# An antibody Fv against a HEPN domain-containing protein

The target is a HEPN domain-containing protein from Chitinophagaceae: MKDDERNYVEQWLEKAANDLLAARLILDHQPIILDISCFHCQQAVEKYLKTFLIFHKKDFPKTHNIDLLLKNCSTINDRFKEVDVKNLEDFAVRGRYPHDFLLPSVEEAEEFYQITLEIKELVIMEIKGRS

The starting Fv, numbered sequentially along each chain: VH: QVQLQESGPGLVKPSETLSLTCSISGVSISRGRLSWIRQSPGKGLEWIGYIFGKRITAYNPSLKSRLTISVDTSKNQFSLKITSVTAADTAVYYCASSDDEDLDYFEYWGQGTPVTVSS VL: EIVLTQSPATLSVSPGGRASLSCRASQSIEDDLSWYQQKPGQAPRLVIYGASNRATDISPRFSGSRSGTDFNLTISRMQSGDFAVYFCQQTYQIPVTFGQGTKLEIK

This is the structural model for those sequences.
Amino acid sequence: MKDDERNYVEQWLEKAANDLLAARLILDHQPIILDISCFHCQQAVEKYLKTFLIFHKKDFPKTHNIDLLLKNCSTINDRFKEVDVKNLEDFAVRGRYPHDFLLPSVEEAEEFYQITLEIKELVIMEIKGRS
Amino acid sequence: QVQLQESGPGLVKPSETLSLTCSISGVSISRGRLSWIRQSPGKGLEWIGYIFGKRITAYNPSLKSRLTISVDTSKNQFSLKITSVTAADTAVYYCASSDDEDLDYFEYWGQGTPVTVSS
Amino acid sequence: EIVLTQSPATLSVSPGGRASLSCRASQSIEDDLSWYQQKPGQAPRLVIYGASNRATDISPRFSGSRSGTDFNLTISRMQSGDFAVYFCQQTYQIPVTFGQGTKLEIK
């Protein structure tokens, strides 16, 4: 992989890691805004999946739709079918506007965080040649 | 304080399934690579595999067709199954982990449990 | 598979002396090399990670270094608790592999 391509992948990984950090900090310290933690989980998953596609030199639509990104990633590595992101997609849009849906519980937010870590692991395994 | 403890039968018959459990305290099972490693005089230390989170596994290719590593988050335990065992599977089995999801080395080890495969 | 070759197989050192243990990787593994100490009847104990970082509660008498694919563990002012078998380990690729060990024994 050329240095320019490696730097671009690393920049995406850094952005995804920032969202993951934000999600963890909210879970640890501000459990009354867990919808924002889950928003950052959704953002991290989106960026990790885009990083995977970039690493494989695949185009992807500009989107927050992680179900579509997962489908695209699954055509390259079907292990992505093993991870069920549940309703994490719902936090891409709904967390931006006031609305009346229920806030996630601590248990639900921890589950989304765990899902995010699993997606990260699959992506990192591929980039490091560990798959 | 992180502690790991292996448990399971010390004697297994050839062709049967080796089944071990590792109990973990002091760290969330969902946040690291939870690994199995074995040690024998003939092979030294041999990495068996890990599980990350609830379902992301990586296995030593030499054992992959016979391995299952799984987790029970409700008990904070993870397990190892090796099917169709032979004398070559006789070893001391260790579980190992770290308390950081980004760490790739084994900071914490169980005490080890000897397993003998014998008729 | 990445092979880690440790040398010497056995090293005899007087108490208070200095030990230098070598581990050579069969290919580049960057800094993804750890060192473990194992005493008889015990599990391995992490000593060095990332080629040169001491693990928690490890004496500054232990130091690790890398030059290319050659890695060294140095132990100064050897104490009785330092006589053990030492293993290097890489996580750069799957399968994760260990060296065959260096036995550090009292001279």

All structures and binding outcomes here are predictions from modelled complexes, not measurements.

## Step 1

Three substitutions go into VH: glutamate in place of Arg33 (CDR-H1), threonine in place of Phe52 and methionine in place of Ile56 (both CDR-H2). VH Arg33 forms a salt bridge with the target's Glu121, while the other two pack along the helix from Leu117 to Leu122. (Throughout, binder residues are marked VH or VL; unmarked ones are the target's.)

The variant is predicted to bind far worse, so the starting design remains the baseline. No reliable pose emerges. Facing Glu121 with an acid while shrinking an aromatic contact could explain this.

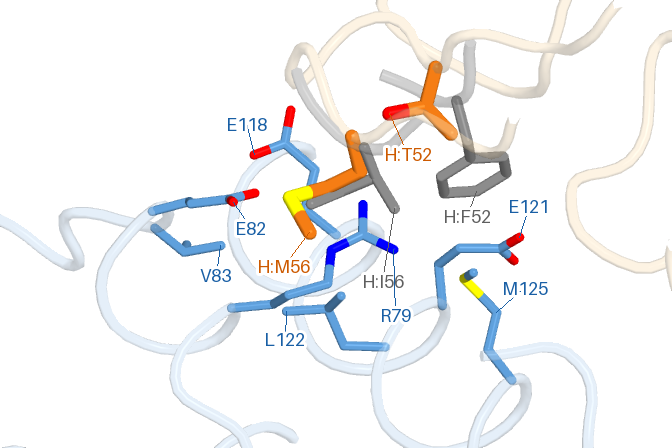
Methionine in place of VH Ile56 and threonine in place of VH Phe52, overlaid on the earlier pose near Glu118, Glu121 and Leu122, with old side chains gray, new ones orange and target residues blue. The close-ups each come from a single predicted structure, whose polar contacts are dashed; the description keeps to bonds found in a majority of the models.

## Step 2

Leucine goes in place of VH Ser30 (CDR-H1), whose backbone hydrogen-bonds to Gln114. In CDR-H2, arginine replaces VH Lys54 and lysine replaces VH Arg55, which form salt bridges with Glu111 and Glu118 respectively.

The modelled interaction gets stronger, and this becomes the baseline. VH Leu30 packs against Gln114, VH Lys55 hydrogen-bonds to the Glu82 backbone, and VH Arg31 gains a salt bridge with Glu110. VH Arg54 engages both Glu111 and Glu118, as its broad guanidinium group allows, which may contribute to the gain.

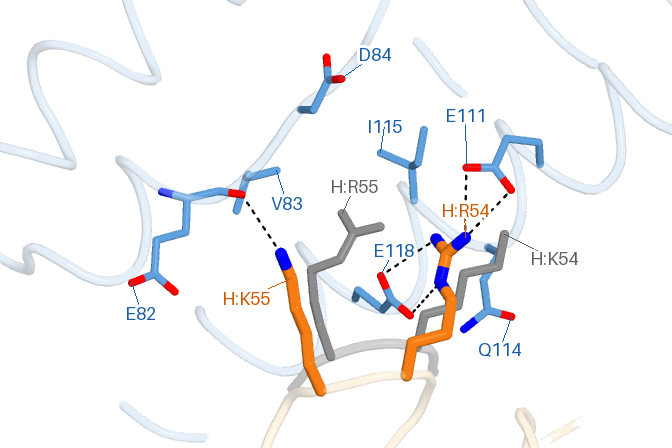
Arginine in place of VH Lys54 and lysine in place of VH Arg55, near Glu82, Glu111 and Glu118.

## Step 3

Leucine replaces VH Arg31 (CDR-H1), which pairs with Glu110 and packs on Tyr113 but lies near the like-charged Arg24. Aspartate replaces VL Tyr92 (CDR-L3), which grazes Lys128.

The pair is predicted to destabilize the complex and is dropped. Neither new residue holds a steady contact, and VH Lys55 loses its hydrogen bond. Lost packing may outweigh any relief from repulsion.

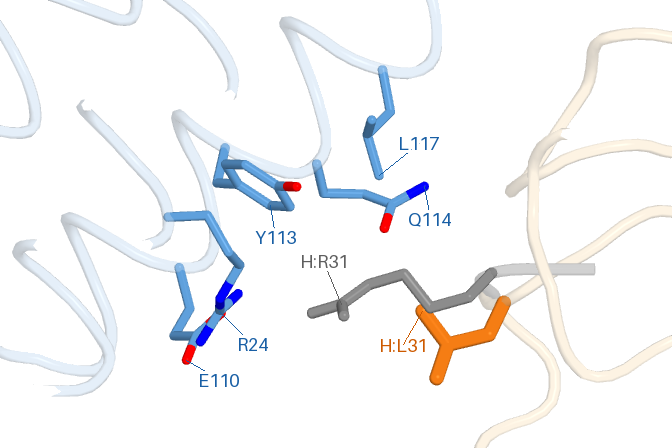
Leucine in place of VH Arg31, near Arg24, Glu110 and Tyr113.

## Step 4

Leucine in place of VH Arg31 now comes with tyrosine in place of VH Phe52, whose ring lies against Leu117 and Glu121.

Predicted binding is far worse, and the baseline stands. With no dependable pose, the cause is uncertain, but the fall exceeds that of step 3, suggesting that this site has little room for an added hydroxyl.

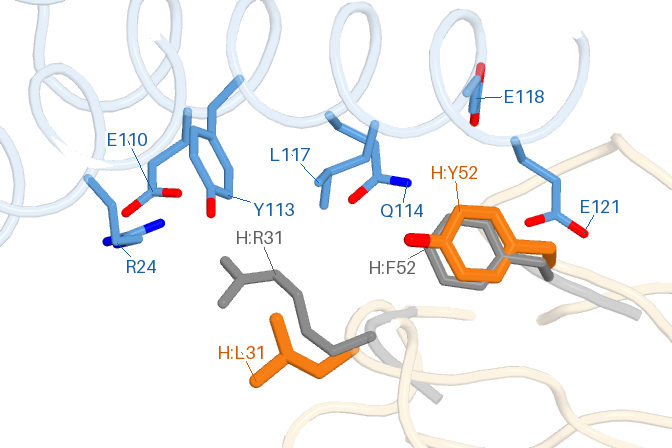
Tyrosine in place of VH Phe52 and leucine in place of VH Arg31, near Tyr113, Leu117 and Glu121.

## Step 5

VH takes lysine in place of Gly32 (CDR-H1) and histidine in place of Glu101 (CDR-H3). VL takes arginine in place of Glu30 (CDR-L1) and phenylalanine in place of Tyr92. Of the old residues, only VL Tyr92 reaches the target in the baseline, brushing Lys128.

This design is predicted to bind better and becomes the baseline. VH His101 just reaches Lys120, VL Phe92 still brushes Lys128, VH Lys32 makes no steady contact, and VL Arg30 sits near the like-charged Arg6. These contacts hardly explain the gain, although VH Ile56 now also packs on Met125.

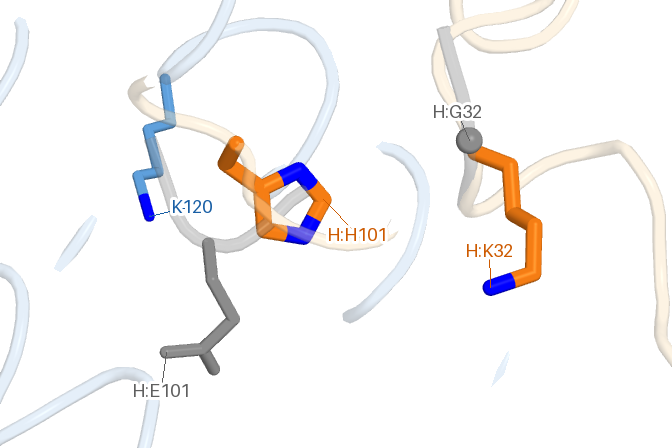
Histidine in place of VH Glu101 and lysine in place of VH Gly32, with Lys120 drawn and the old binder overlaid on the new pose.

## Step 6

Leucine goes in place of VH Ile56, which packs against Glu118, Glu121, Leu122 and Met125. Tyrosine goes in place of VL Ile94 (CDR-L3), which rests on Arg130.

The modelled interaction weakens, and neither is kept. VH Leu56 misses Met125, VL Tyr94 shifts to Lys128, and VH Leu30 loses its packing on Gln114. New salt bridges to Glu82 and Glu10 apparently do not compensate.

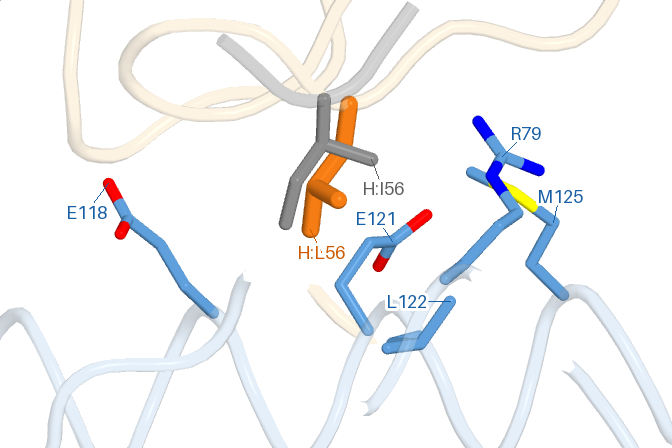
Leucine in place of VH Ile56, near Glu118, Glu121, Leu122 and Met125.

## Step 7

Leucine replaces both VH Ile56, with its four packing partners, and VH Ala58, a CDR-H2 residue that only skims Met125 and Arg130.

The variant is predicted to bind worse, leaving the baseline unchanged. VH Leu58 packs on both Met125 and Arg130, but VH Leu56 loses Met125 and VH Leu30 again loses its packing. Isoleucine branches closer to the backbone than leucine and may fit this surface better.

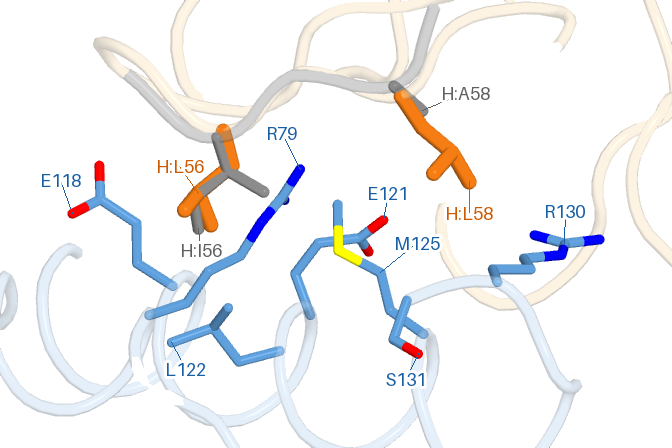
Leucine in place of VH Ile56 and VH Ala58, near Leu122, Met125 and Arg130.

## Step 8

Histidine replaces VH Arg31, which pairs with Glu110 and packs on Tyr113 and Leu117. Alanine replaces VH Asp99 (CDR-H3), which has no steady contact, and tyrosine replaces VL Ile94, the neighbour of Arg130.

Predicted binding stays about the same, and the baseline is retained. VH His31 keeps the packing and hydrogen-bonds to Gln114, VH Ala99 makes no steady contact, and VL Tyr94 lies against Lys128. The Glu110 salt bridge appears dispensable.

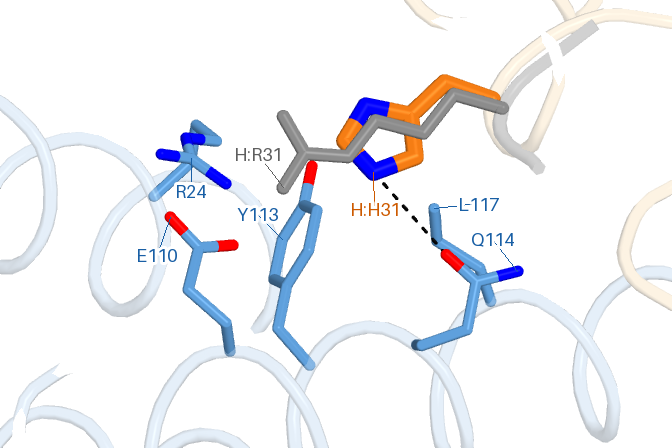
Histidine in place of VH Arg31, near Tyr113, Gln114 and Leu117.

## Step 9

Leucine in place of VH Ile56, on the helix from Glu118 to Met125, is paired with proline in place of VH Glu107 (CDR-H3), which has no steady target contact.

The modelled interaction is essentially unchanged, and neither is adopted. VH Leu56 again misses Met125, VH Thr57 loses its backbone hydrogen bond to Arg79, and VH Tyr50 gains packing on Arg130. VH Pro107 has no steady contact either, so any cost of the leucine is small here or offset indirectly.

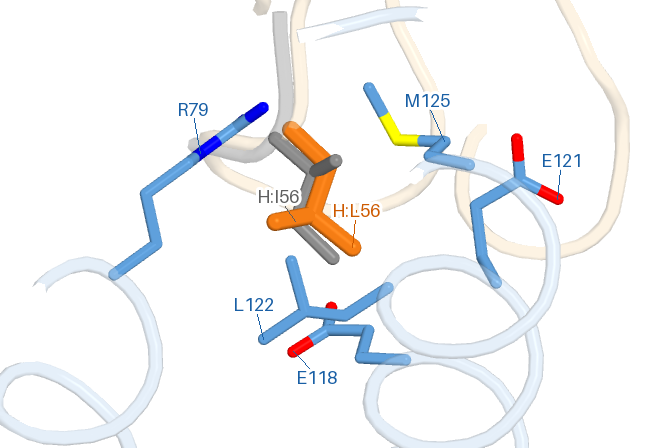
Leucine in place of VH Ile56, near Arg79, Leu122 and Met125.

## Step 10

This step combines histidine in place of VH Arg31, leucine in place of VH Ile56 and tyrosine in place of VL Ile94. The old residues pack around Tyr113, Leu122 and Arg130 respectively.

The combination is predicted to destabilize the complex and is set aside. VH His31 retains Tyr113 and Leu117, and VL Tyr94 hydrogen-bonds to Lys128 and Arg130. VH Leu56, however, loses both Leu122 and Met125, and the contrast with step 8 points toward that lost hydrophobic packing.

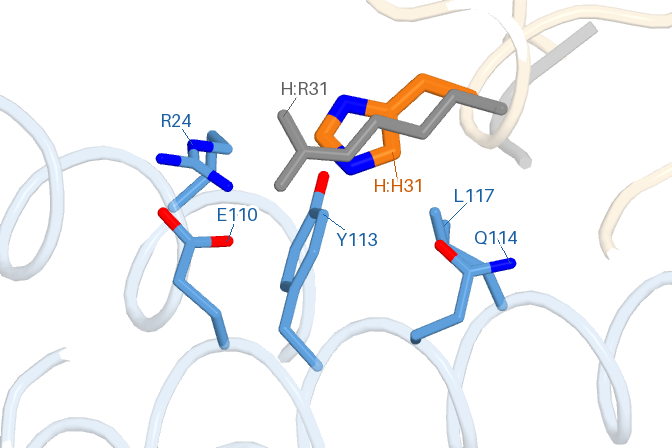
Histidine in place of VH Arg31, near Arg24, Tyr113 and Leu117.

## Step 11

Tyrosine replaces VH Leu30, which packs on Gln114 and hydrogen-bonds to it through the backbone. Glycine replaces VL Phe92, at the fringe of Lys128.

Binding is predicted to be worse, so the baseline holds. Both positions keep their contacts, which leaves the decline unexplained. Glycine may make CDR-L3 more flexible.

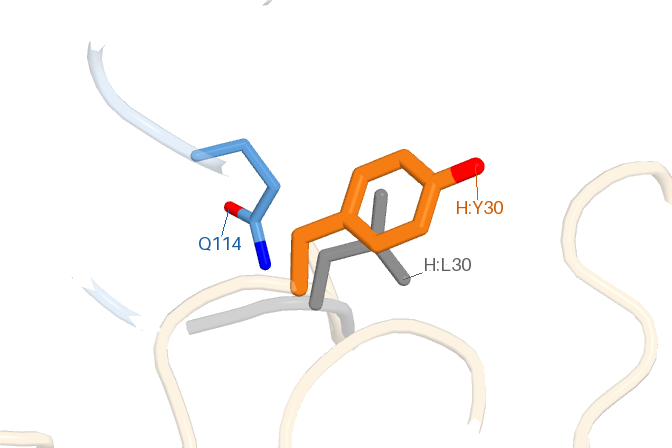
Tyrosine in place of VH Leu30, beside Gln114.

## Step 12

VH receives valine in place of Tyr50 (CDR-H2), lysine in place of both Phe52 and Ile56, and tyrosine in place of Asp104 (CDR-H3). VH Tyr50 hydrogen-bonds to Glu121, the next two cover the helix around it, and VH Asp104 pairs with Arg130.

The modelled interaction becomes far weaker, and all four are discarded. No convincing pose remains. Despite the nearby glutamates, lysines probably cannot substitute for hydrophobic packing, though two polar contacts are removed as well.

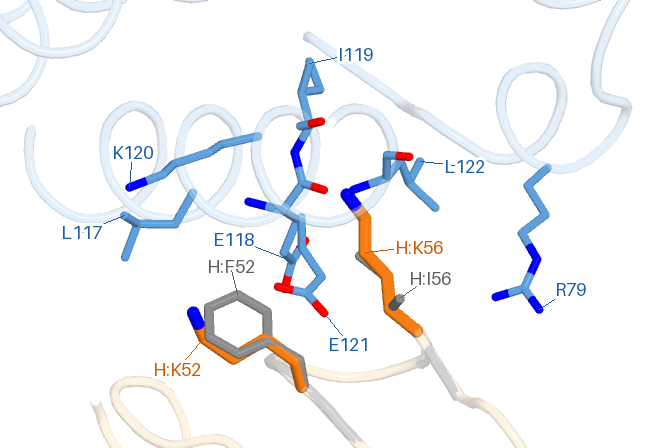
Lysine in place of VH Ile56 and VH Phe52, overlaid on the earlier pose near Leu117, Glu118, Glu121 and Leu122.

## Step 13

Threonine replaces VH Arg31, the partner of Glu110, Tyr113 and Leu117. In CDR-L1, serine replaces VL Arg30, near Arg6, while asparagine and glutamate replace VL Asp31 and VL Asp32 respectively, neither of which has a steady contact.

The variant is predicted to bind about equally well, and the baseline stays. VH Thr31 only grazes Gln114 and Leu117, while the longer VL Glu32 reaches Lys128 in a salt bridge. That bridge and the removal of two like-charge pairings may balance the lost contacts.

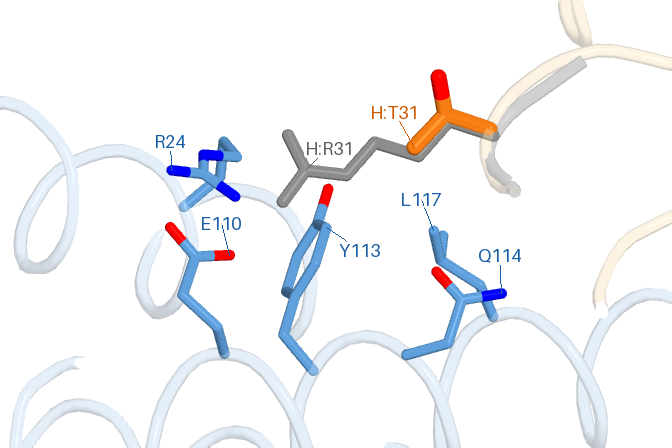
Threonine in place of VH Arg31, near Tyr113, Gln114 and Leu117.

## Step 14

Histidine goes in place of VH Arg31, which sits by Arg24, Glu110, Tyr113 and Leu117. Leucine goes in place of VH Ala58, which lightly contacts Met125 and Arg130.

The pair is predicted to stabilize the complex and becomes the baseline. VH His31 packs on Tyr113 and Leu117 without a like charge facing Arg24, and VH Leu58 fills out the contact with Met125 and Arg130. Both may help, and unlike in steps 7 and 10, VH Ile56 is still present.

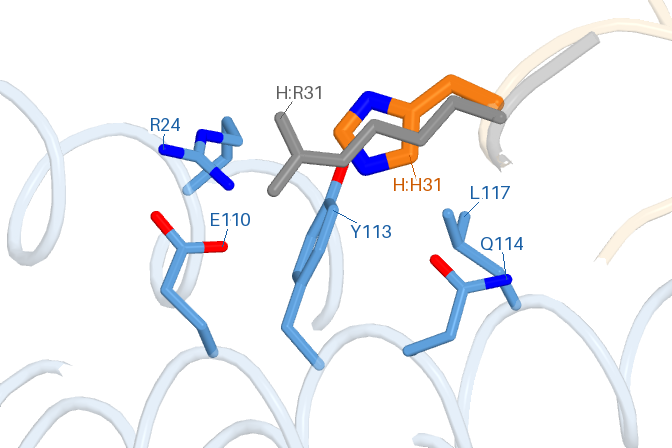
Histidine in place of VH Arg31, near Arg24, Glu110, Tyr113 and Leu117.

## Step 15

The new baseline receives leucine in place of VH Ile56 and tyrosine in place of VL Ile94, residues whose partners include Met125 and Arg130 respectively.

The predicted interaction gets weaker, and both are rejected. VH Leu56 misses Met125 and VL Tyr94 turns to Lys128. Arg130 also loses its salt bridge with VH Asp104 and its hydrogen bond with the VL Thr91 backbone, a plausible part of the cost.

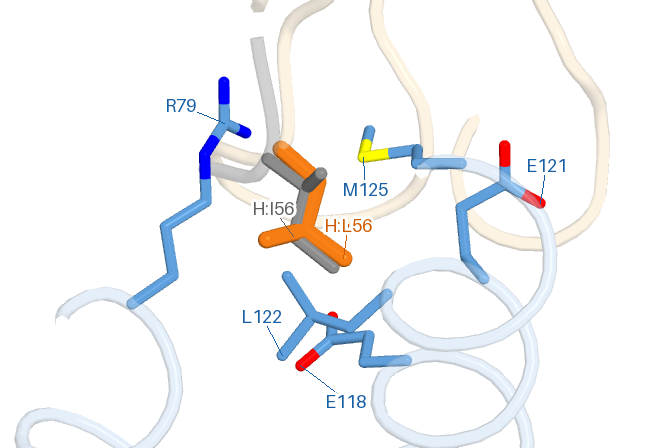
Leucine in place of VH Ile56, near Glu121, Leu122 and Met125.

## Step 16

Leucine replaces VH Arg54, which bridges Glu111 and Glu118, and also the helix-packing VH Ile56. Glutamate replaces VH Asp104 and arginine replaces VL Ile94, both partners of Arg130.

This design is predicted to bind far worse and is not kept. It finds no trustworthy pose. Removing a double salt bridge while placing a positive charge beside Arg130 is a likely cause.

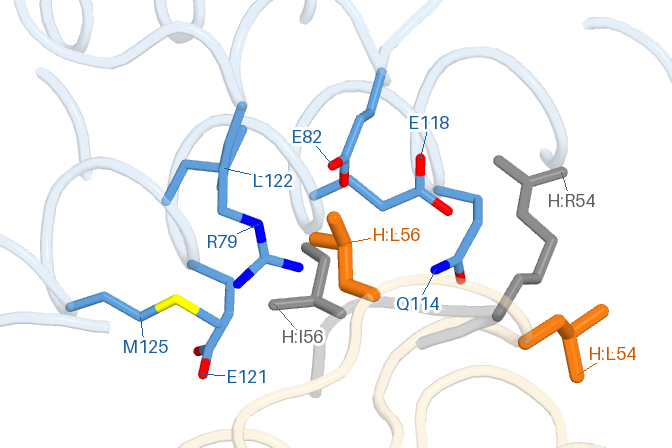
Leucine in place of VH Ile56 and VH Arg54, near Gln114, Glu118 and Leu122.

## Step 17

Leucine in place of VH Ile56, which packs from Glu118 to Met125, comes with glycine in place of VH Ser98 (CDR-H3) and glutamate in place of VL Asp32. Neither of the latter two old residues contacts the target steadily.

The substitutions are predicted to destabilize the complex, so the baseline stands. VL Glu32 pairs with Lys128, and VH Gly98 has no steady contact. VH Leu56 misses Met125, and backbone hydrogen bonds from VH Asp102 to Lys128 and VL Thr91 to Arg130 disappear, perhaps outweighing the new bridge.

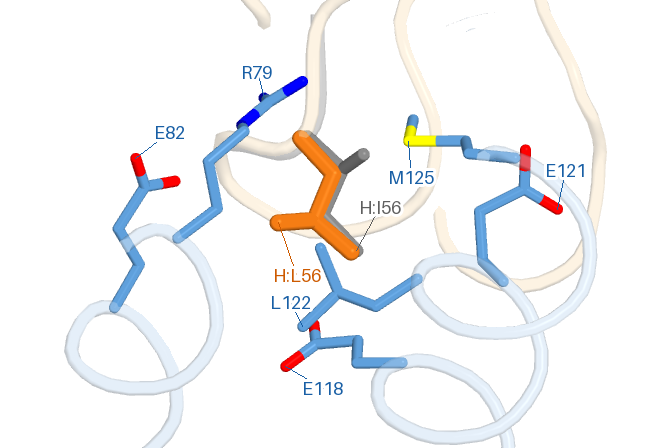
Leucine in place of VH Ile56, near Glu118, Leu122 and Met125.

## What the target wants

The best design comes from step 14 and carries the substitutions of steps 2, 5 and 14. It is predicted to bind far better than the start, with a confidently modelled interface.

Its sequence: VH: QVQLQESGPGLVKPSETLSLTCSISGVSILHKRLSWIRQSPGKGLEWIGYIFGRKITLYNPSLKSRLTISVDTSKNQFSLKITSVTAADTAVYYCASSDDHDLDYFEYWGQGTPVTVSS VL: EIVLTQSPATLSVSPGGRASLSCRASQSIRDDLSWYQQKPGQAPRLVIYGASNRATDISPRFSGSRSGTDFNLTISRMQSGDFAVYFCQQTFQIPVTFGQGTKLEIK

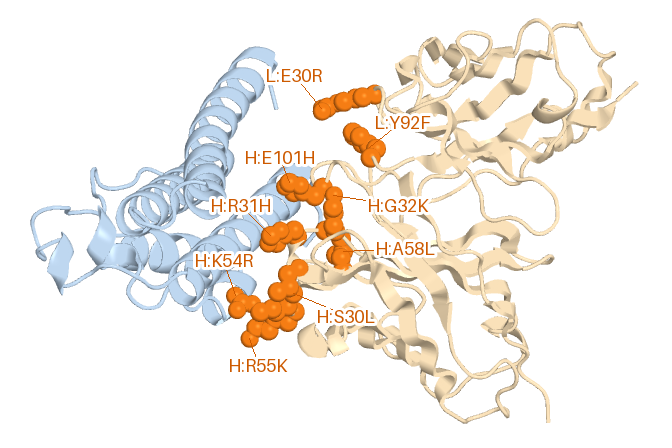
The final complex, with the target pale blue, the binder pale orange and side chains that differ from the start as orange spheres.

The predictions favor hydrophobic cover along the helix from Tyr113 to Met125: VH Leu30 on Gln114, VH His31 on Tyr113 and Leu117, VH Phe52 and VH Ile56 at the centre, and VH Leu58 on Met125. They favor complementary partners for the helix's acids, with VH Arg54 spanning Glu111 and Glu118, and VH Arg33 and VH Tyr50 holding Glu121. In the tail, Arg130 is best served by the acid of VH Asp104, the VL Thr91 backbone and the aliphatic VL Ile94.

The predictions argue against replacing VH Phe52, since every variant that does so loses its pose, and against acids facing Glu121 or bases beside Arg130. Leucine at VH position 56 and tyrosine at VL position 94 never appear in an improved design. No substitution is tested alone, so these preferences are inferences, but they favor preserving the core packing over adding salt bridges at the rim.